Designing a small helical binder for a DUF7344 domain-containing protein

The chemical problem at this site was how to cover a largely nonpolar surface. The target, a DUF7344 domain-containing protein from Halorubrum, presented helices rich in leucine, valine and alanine, interrupted by an arginine, a histidine and a tryptophan. A 67-residue minibinder had to accommodate both kinds of chemistry. All the structures and binding outcomes that follow came from computation, and none was measured.

The target sequence was: MTDTDTSLATLFDVLSHARRRSIILAVACAPAGVQLRTVAEFQYAIEHDVTPTAAATRSVTILQTNLKRSHLEPLEAAGCITRSGDRLHAGPTHGWALALIAVGALVGA

The starting binder sequence was: SAGTDLAIAKKEAETIPFVKKVLELAEEKRALLKKGMDEENPKIKEFLAELQAIIDEYNADLAAARQ

In silico complex, binder last:
Amino acid sequence: MTDTDTSLATLFDVLSHARRRSIILAVACAPAGVQLRTVAEFQYAIEHDVTPTAAATRSVTILQTNLKRSHLEPLEAAGCITRSGDRLHAGPTHGWALALIAVGALVGA
Amino acid sequence: SAGTDLAIAKKEAETIPFVKKVLELAEEKRALLKKGMDEENPKIKEFLAELQAIIDEYNADLAAARQ
């Protein structure tokens, strides 16, 4: 991982948050990028076991604000995502982050 | 949340060859990986090298998709 200056230890630490792992997984599904609002809708659905369309607008906005304030900067600093406005794209370490999530989920199951 | 992550990753493996390749490699090495990812372990170093090759391919695919 020499060309990103991000160690595995750093990635494991950043990925300790469930919402950050969900962002990484959501970005994997959208090679052209994904709107932060859309990520918040899916995250709300996962956390509350509802469909994304059933989520209350205010509750999704609160979750979107949490993602923006608490989770995007650490993911950007680790190279896992980049932003173009509120559209999120895979960053240089996204592949490693996604791989570690998949490995961890498989082994933990 | 490991179960939720796994369900999503398996769904992604249906359409994202990278995720499928990662899960296949990890399944091959499951017993090794359950002991932890000690970077000083030679077998973990081999696994990480194999994983890096898969990641390089993914990065190339992402670069092509962003064009």

The binder laid three helices against the target. The first lay near target R21 and L25, the second followed the stretch from G95 to V107, and the third met H94 and W96. Each design carried a pair of binder substitutions and was compared with the parent sequence, meaning the best design up to that point.

The first design, D5→Q with Y58→L, ranked far worse. In the parent sequence, D5 on the first helix formed a salt bridge with target R21, while Y58 on the third hydrogen-bonded to target H94. Glutamine lacks the charge and leucine the hydroxyl and ring, but no reliable pose emerged to show which loss mattered.

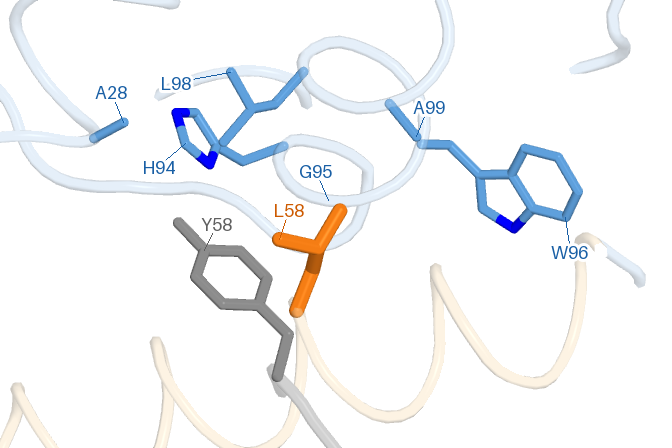
Y58→L is overlaid on the earlier pose near target H94 and G95, with the old side chain gray, the new one orange and target residues blue. Only one of the repeated predictions is pictured each time, with dashes for its possible hydrogen bonds; the discussion ignores those that don't recur across predictions.

D5→R with Q52→M was predicted to be tolerated, leaving the ranking about level. The pose shifted: R5 lay against target I46, E47 and D49, an acidic neighborhood plausibly suited to arginine, and binder L6 and I8 lost their packing. On the third helix, M52 still touched target W96 but lacked glutamine's hydrogen bond. The parent sequence stayed.

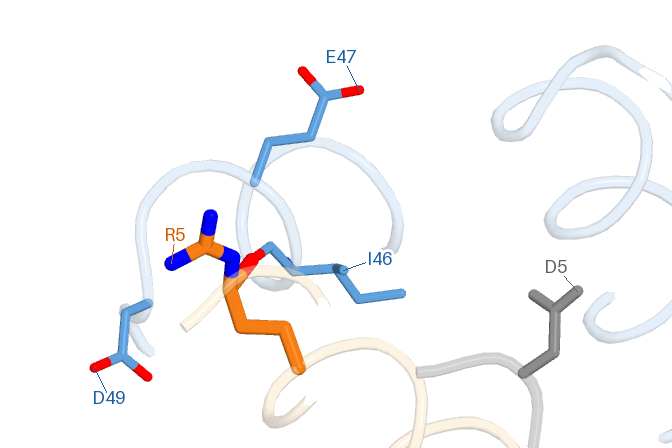
D5→R is shown near target I46, E47 and D49, with the old binder overlaid on the new pose.

Combining I8→F and K34→F made little predicted difference, and neither was kept. On the first helix, position 8 exchanged target L25 for F42 and I46, while F34 on the second only grazed V107, where lysine had packed. Binder L62 gained packing, but D5, L6 and A26 lost some, so the rings seemed merely to redistribute contact.

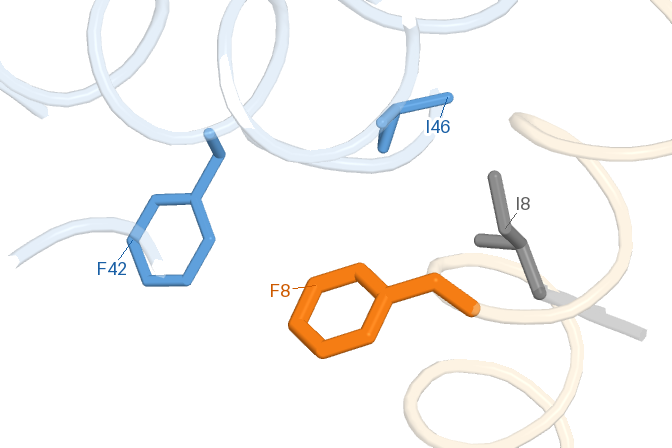
I8→F appears beside target F42 and I46, with the old binder overlaid on the new pose.

E39→R together with L51→F was predicted to be severely damaging. E39, in a binder loop, had rested on target L8, and L51 on the third helix had fitted against target W96 and A99. The variant could not be placed with confidence, leaving charge reversal and crowding by the ring both as possible causes.

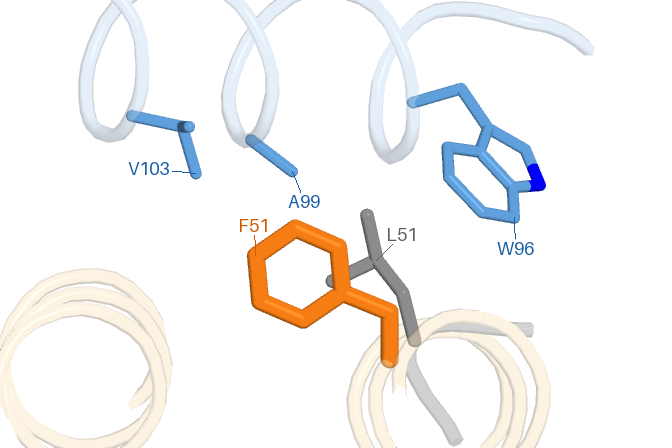
L51→F is drawn with target W96, A99 and V103.

E12→M with K34→E was predicted to boost binding greatly, and this design became the parent sequence. On the first helix, M12 packed against target L25 and C29 just as glutamate had, while E34 retained lysine's contact with V107. Binder I8 gained target I46, and I16 left A28. Methionine may have spared the cost of burying a charge against nonpolar residues, although the substitutions were never separated.

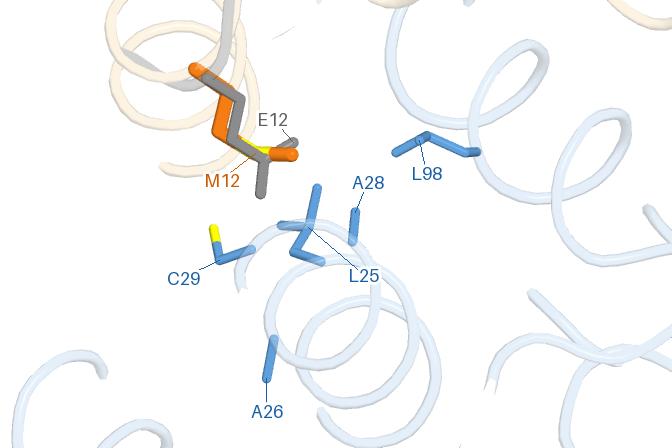
E12→M is shown among target L25, A28, C29 and L98.

The design carrying E39→D and Y58→D underperformed in silico. Neither aspartate held a lasting contact, whereas E39 had reached target L8 and Y58 had covered H94 and G95. These short, charged side chains probably could not span the gaps.

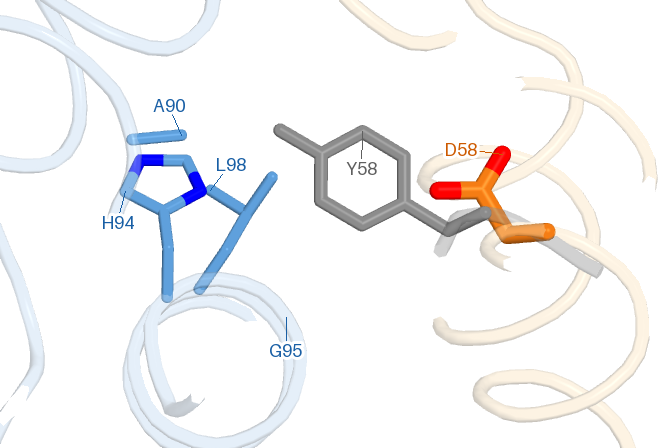
Y58→D is drawn with target A90, H94, G95 and L98.

A2→S with L33→I ranked about the same and was not adopted. Position 2, in the opening loop, had brushed target A105 and G108, and now brushed only A105. On the second helix, I33 kept leucine's contact with target V107 and added V103, suggesting that either aliphatic shape suited these valines.

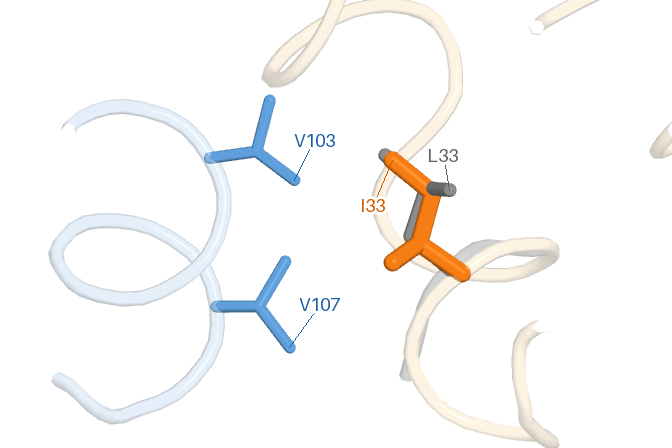
L33→I appears beside target V103 and V107.

L48→S paired with L51→W was predicted to impair binding severely, and yielded no dependable pose. Both third-helix leucines had packed against target W96, with L48 also reaching L8 and L51 reaching A99. Serine may have left a cavity, or tryptophan may have been too bulky.

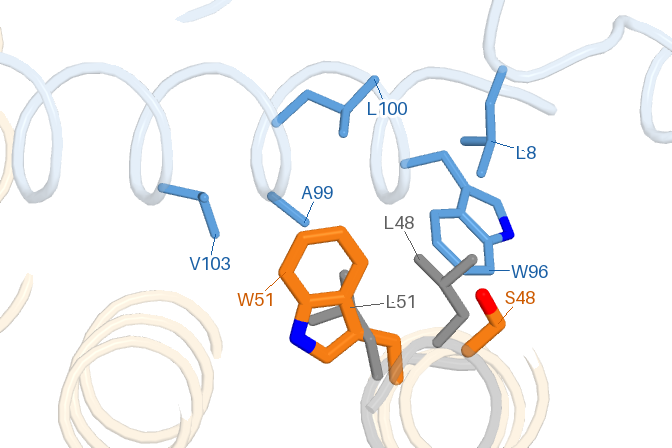
L48→S and L51→W are shown around target L8, W96, A99 and L100.

D5→S with F47→K ranked far worse. Serine could not preserve the salt bridge to target R21, and lysine placed a charge where third-helix F47 had lain against target V103. With no trustworthy pose, the blame was uncertain, though the earlier tolerance of D5→R hinted that the bridge was not the whole explanation.

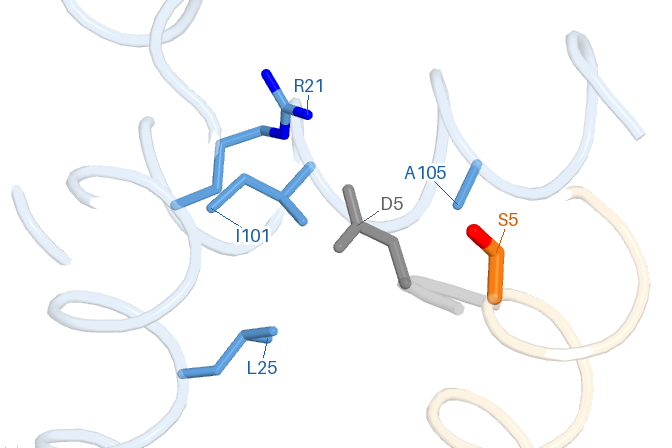
D5→S is overlaid on the earlier pose near target R21, L25 and I101.

I55→M and L62→F, both on the third helix, were together predicted to diminish binding sharply. Yet M55 kept target G95 and W96 and added A99, while F62 packed on P31 and A90, where leucine had only skimmed A90. The contacts did not explain this result.

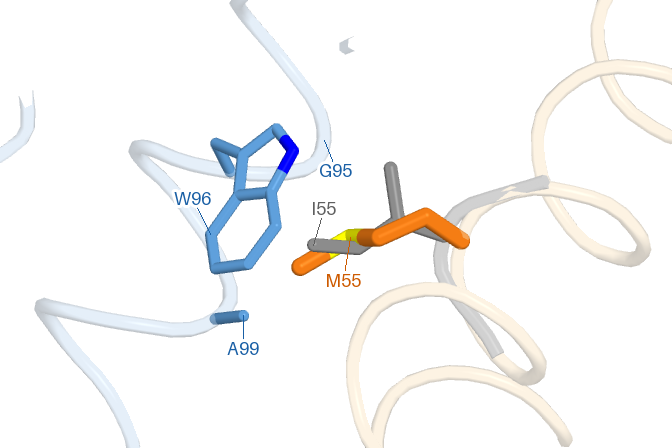
I55→M is drawn with target G95, W96 and A99.

V22→L with M37→F ranked worse. On the second helix, L22 extended valine's contact with target A99 to L98 and A102. In the following loop, F37 kept target F12 and added L8, while binder E39 lost its hold on that leucine. Crowding was possible, but the contacts gave no clear cause.

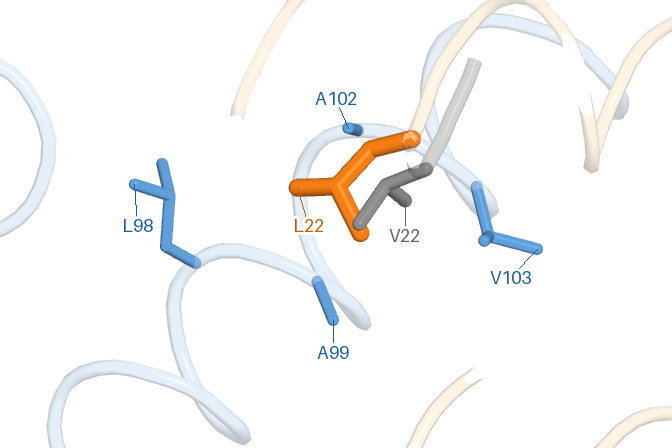
V22→L is shown against target L98, A99, A102 and V103.

D5→E with A9→L outperformed the parent sequence in silico and replaced it. E5 preserved the salt bridge and packed along target R21, instead of against I101. One helical turn away, A9 had made no stable contact, but L9 reached target L25, I101 and A102, plausibly filling a nonpolar hollow. Binder I8 left L25, and L62 settled onto target P31 and A90. Either substitution could have contributed.

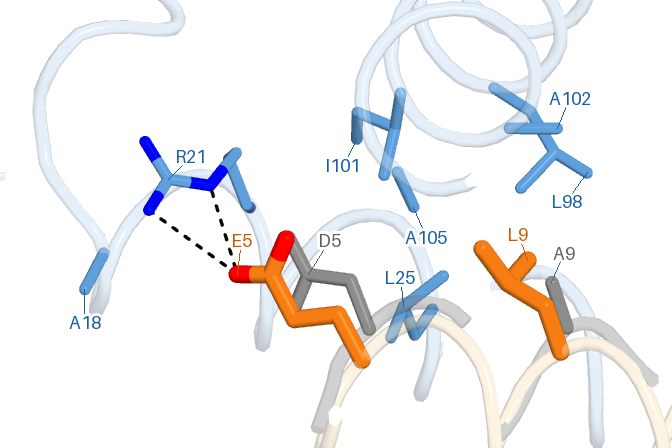
D5→E and A9→L appear with target R21, L25, I101 and A102.

L33→I with I55→V was predicted to be tolerated, without an advantage that warranted keeping it. I33 again added target V103 to V107, and the smaller V55 still covered G95 and W96, so modest aliphatic changes seemed to fit. Elsewhere, binder V19 and F47 gained contacts while I16, M37 and L51 lost some.

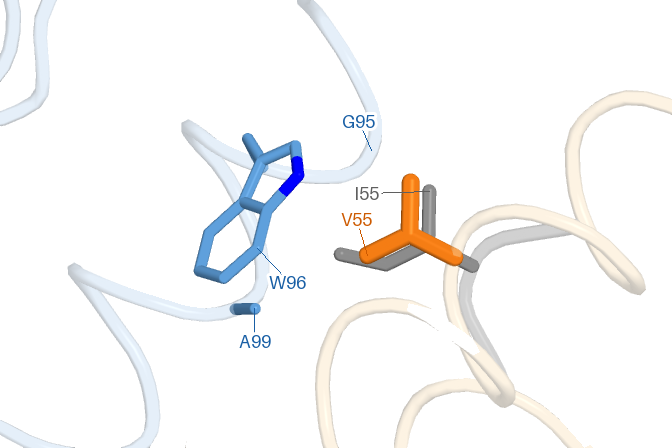
I55→V is drawn beside target G95, W96 and A99.

F18→Y and R30→Q, both on the second helix, left predicted binding essentially unchanged. Y18 retained the ring's packing on target G95 and L98 and added a hydrogen bond to the G95 backbone. Q30 stayed against target L106 but lost arginine's bond to its backbone. The effects may have cancelled, or both been small, and the parent sequence remained.

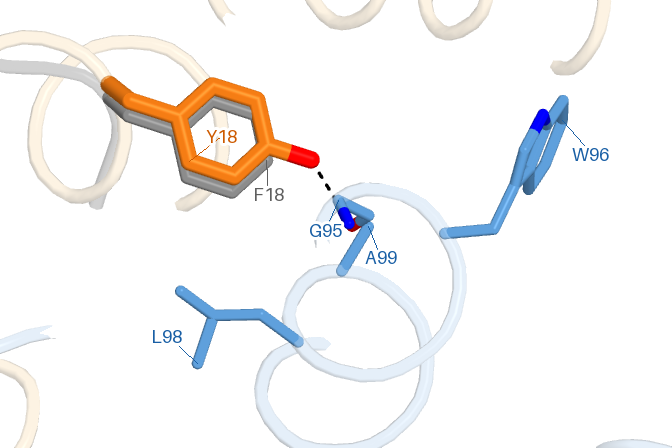
F18→Y is shown with target G95, W96, L98 and A99.

E27→Y with R66→K also ranked level and was set aside. On the second helix, Y27 packed against target L106, which glutamate had scarcely reached, but binder R30 lost its hydrogen bond there. On the third, K66 gave up arginine's contact with target H89, and L62 left A90. The ring's added packing may have been offset by these losses.

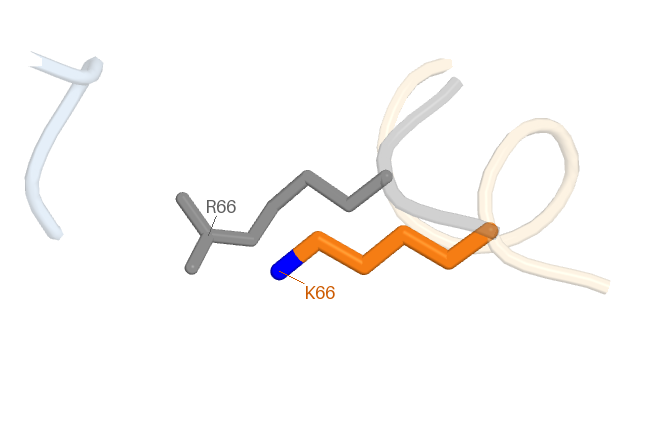
R66→K is shown with the old binder overlaid on the new pose and no target residue near enough to draw.

L51→R with Q52→N was predicted to diminish binding. R51 still touched target W96 but lost A99, and the shorter N52 hardly reached W96, forfeiting the hydrogen bond. Binder M37, E39 and L48 lost packing too. A charge in this nonpolar patch, a shortened amide, or both may have loosened the region.

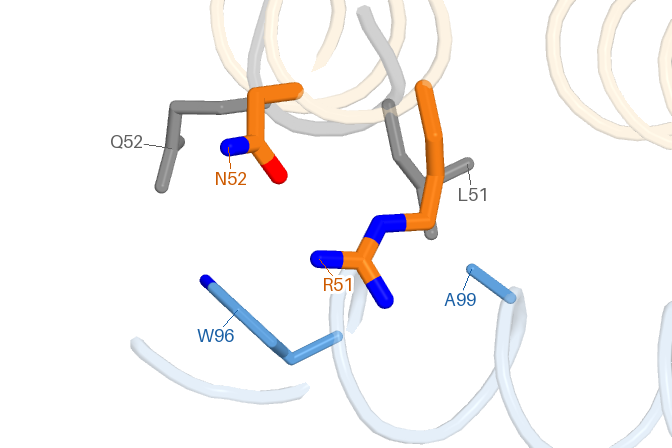
L51→R and Q52→N are drawn with target W96 and A99.

L9→Y with F18→Y underperformed in silico. Y9 kept target L25 and A102, exchanged I101 for L98, and hydrogen-bonded to the L98 backbone, while Y18 again bonded to G95. Because Y18 had appeared in a neutral design, suspicion fell on Y9, whose broad, polar-tipped ring may have suited the hollow less well than leucine.

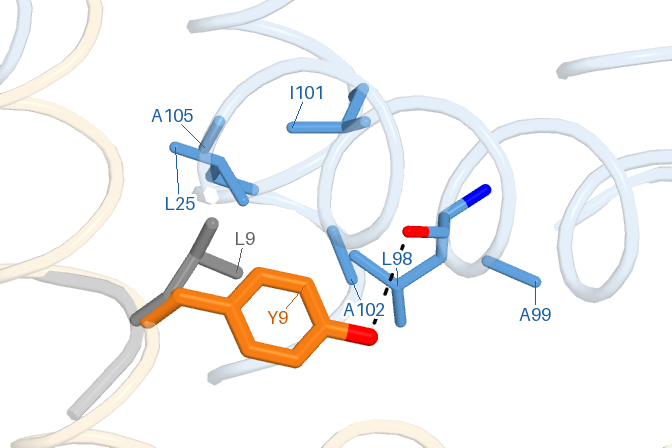
L9→Y appears among target L25, L98, I101 and A102.

L9→I with Y58→F was predicted to be tolerated, ranking about level, and the parent sequence was retained. I9 reached the same target L25, I101 and A102 as leucine. F58 still covered target H94 and G95 without a hydrogen bond, suggesting that the ring mattered more than the hydroxyl.

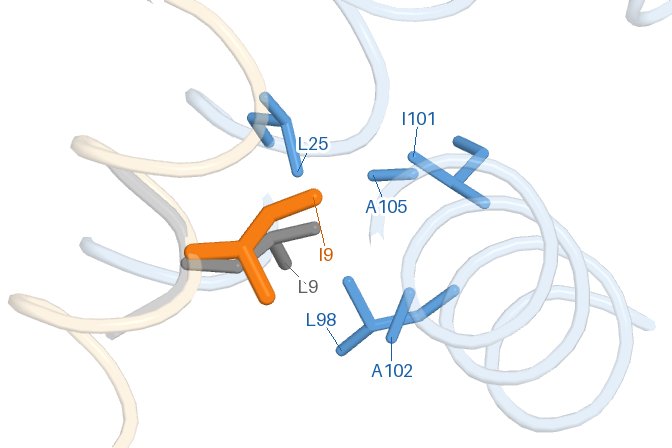
L9→I is drawn with target L25, L98, I101 and A102.

The best design overall therefore carried D5→E, A9→L, E12→M and K34→E. It ranked far better than the start, and its interface was modelled with confidence.

Its sequence was: SAGTELAILKKMAETIPFVKKVLELAEEKRALLEKGMDEENPKIKEFLAELQAIIDEYNADLAAARQ

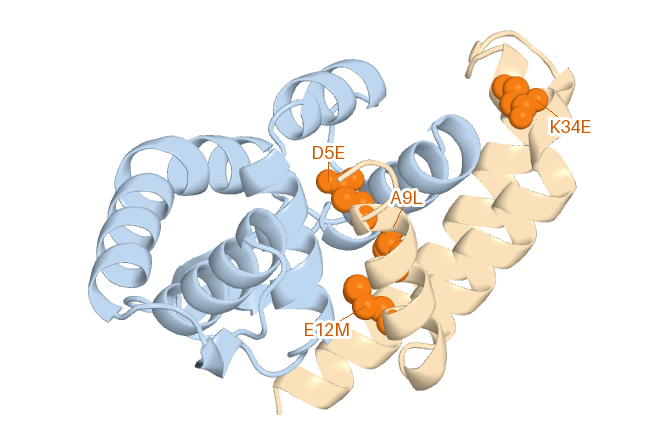
The whole final complex shows the target in pale blue, the binder in pale orange and the side chains that differ from the start as orange spheres.

Taken together, the predictions favored a broad nonpolar face with polar partners at its edges. On the binder's first helix, that meant leucine or isoleucine at 9 against target L25, I101 and A102, methionine at 12 against L25 and C29, and glutamate at 5 beside R21. On the second, it meant a ring at 18 over target G95 and L98, compact V22 against A99, and leucine or isoleucine at 33 against V107, with E34 alongside. On the third, it meant leucines at 48 and 51 and isoleucine or valine at 55 around target W96, glutamine or methionine at 52, and a ring at 58 over H94.

The predictions argued against bulk or charge at binder position 51, tyrosine at 9, and removing the ring at 58. Designs that enlarged 22 and 37 together, or changed 55 and 62 to methionine and phenylalanine, also fared poorly. Since substitutions came in pairs, these preferences remained inferences, but extra contacts alone did not reliably improve predicted binding. The models favored nonpolar side chains sized to the space available.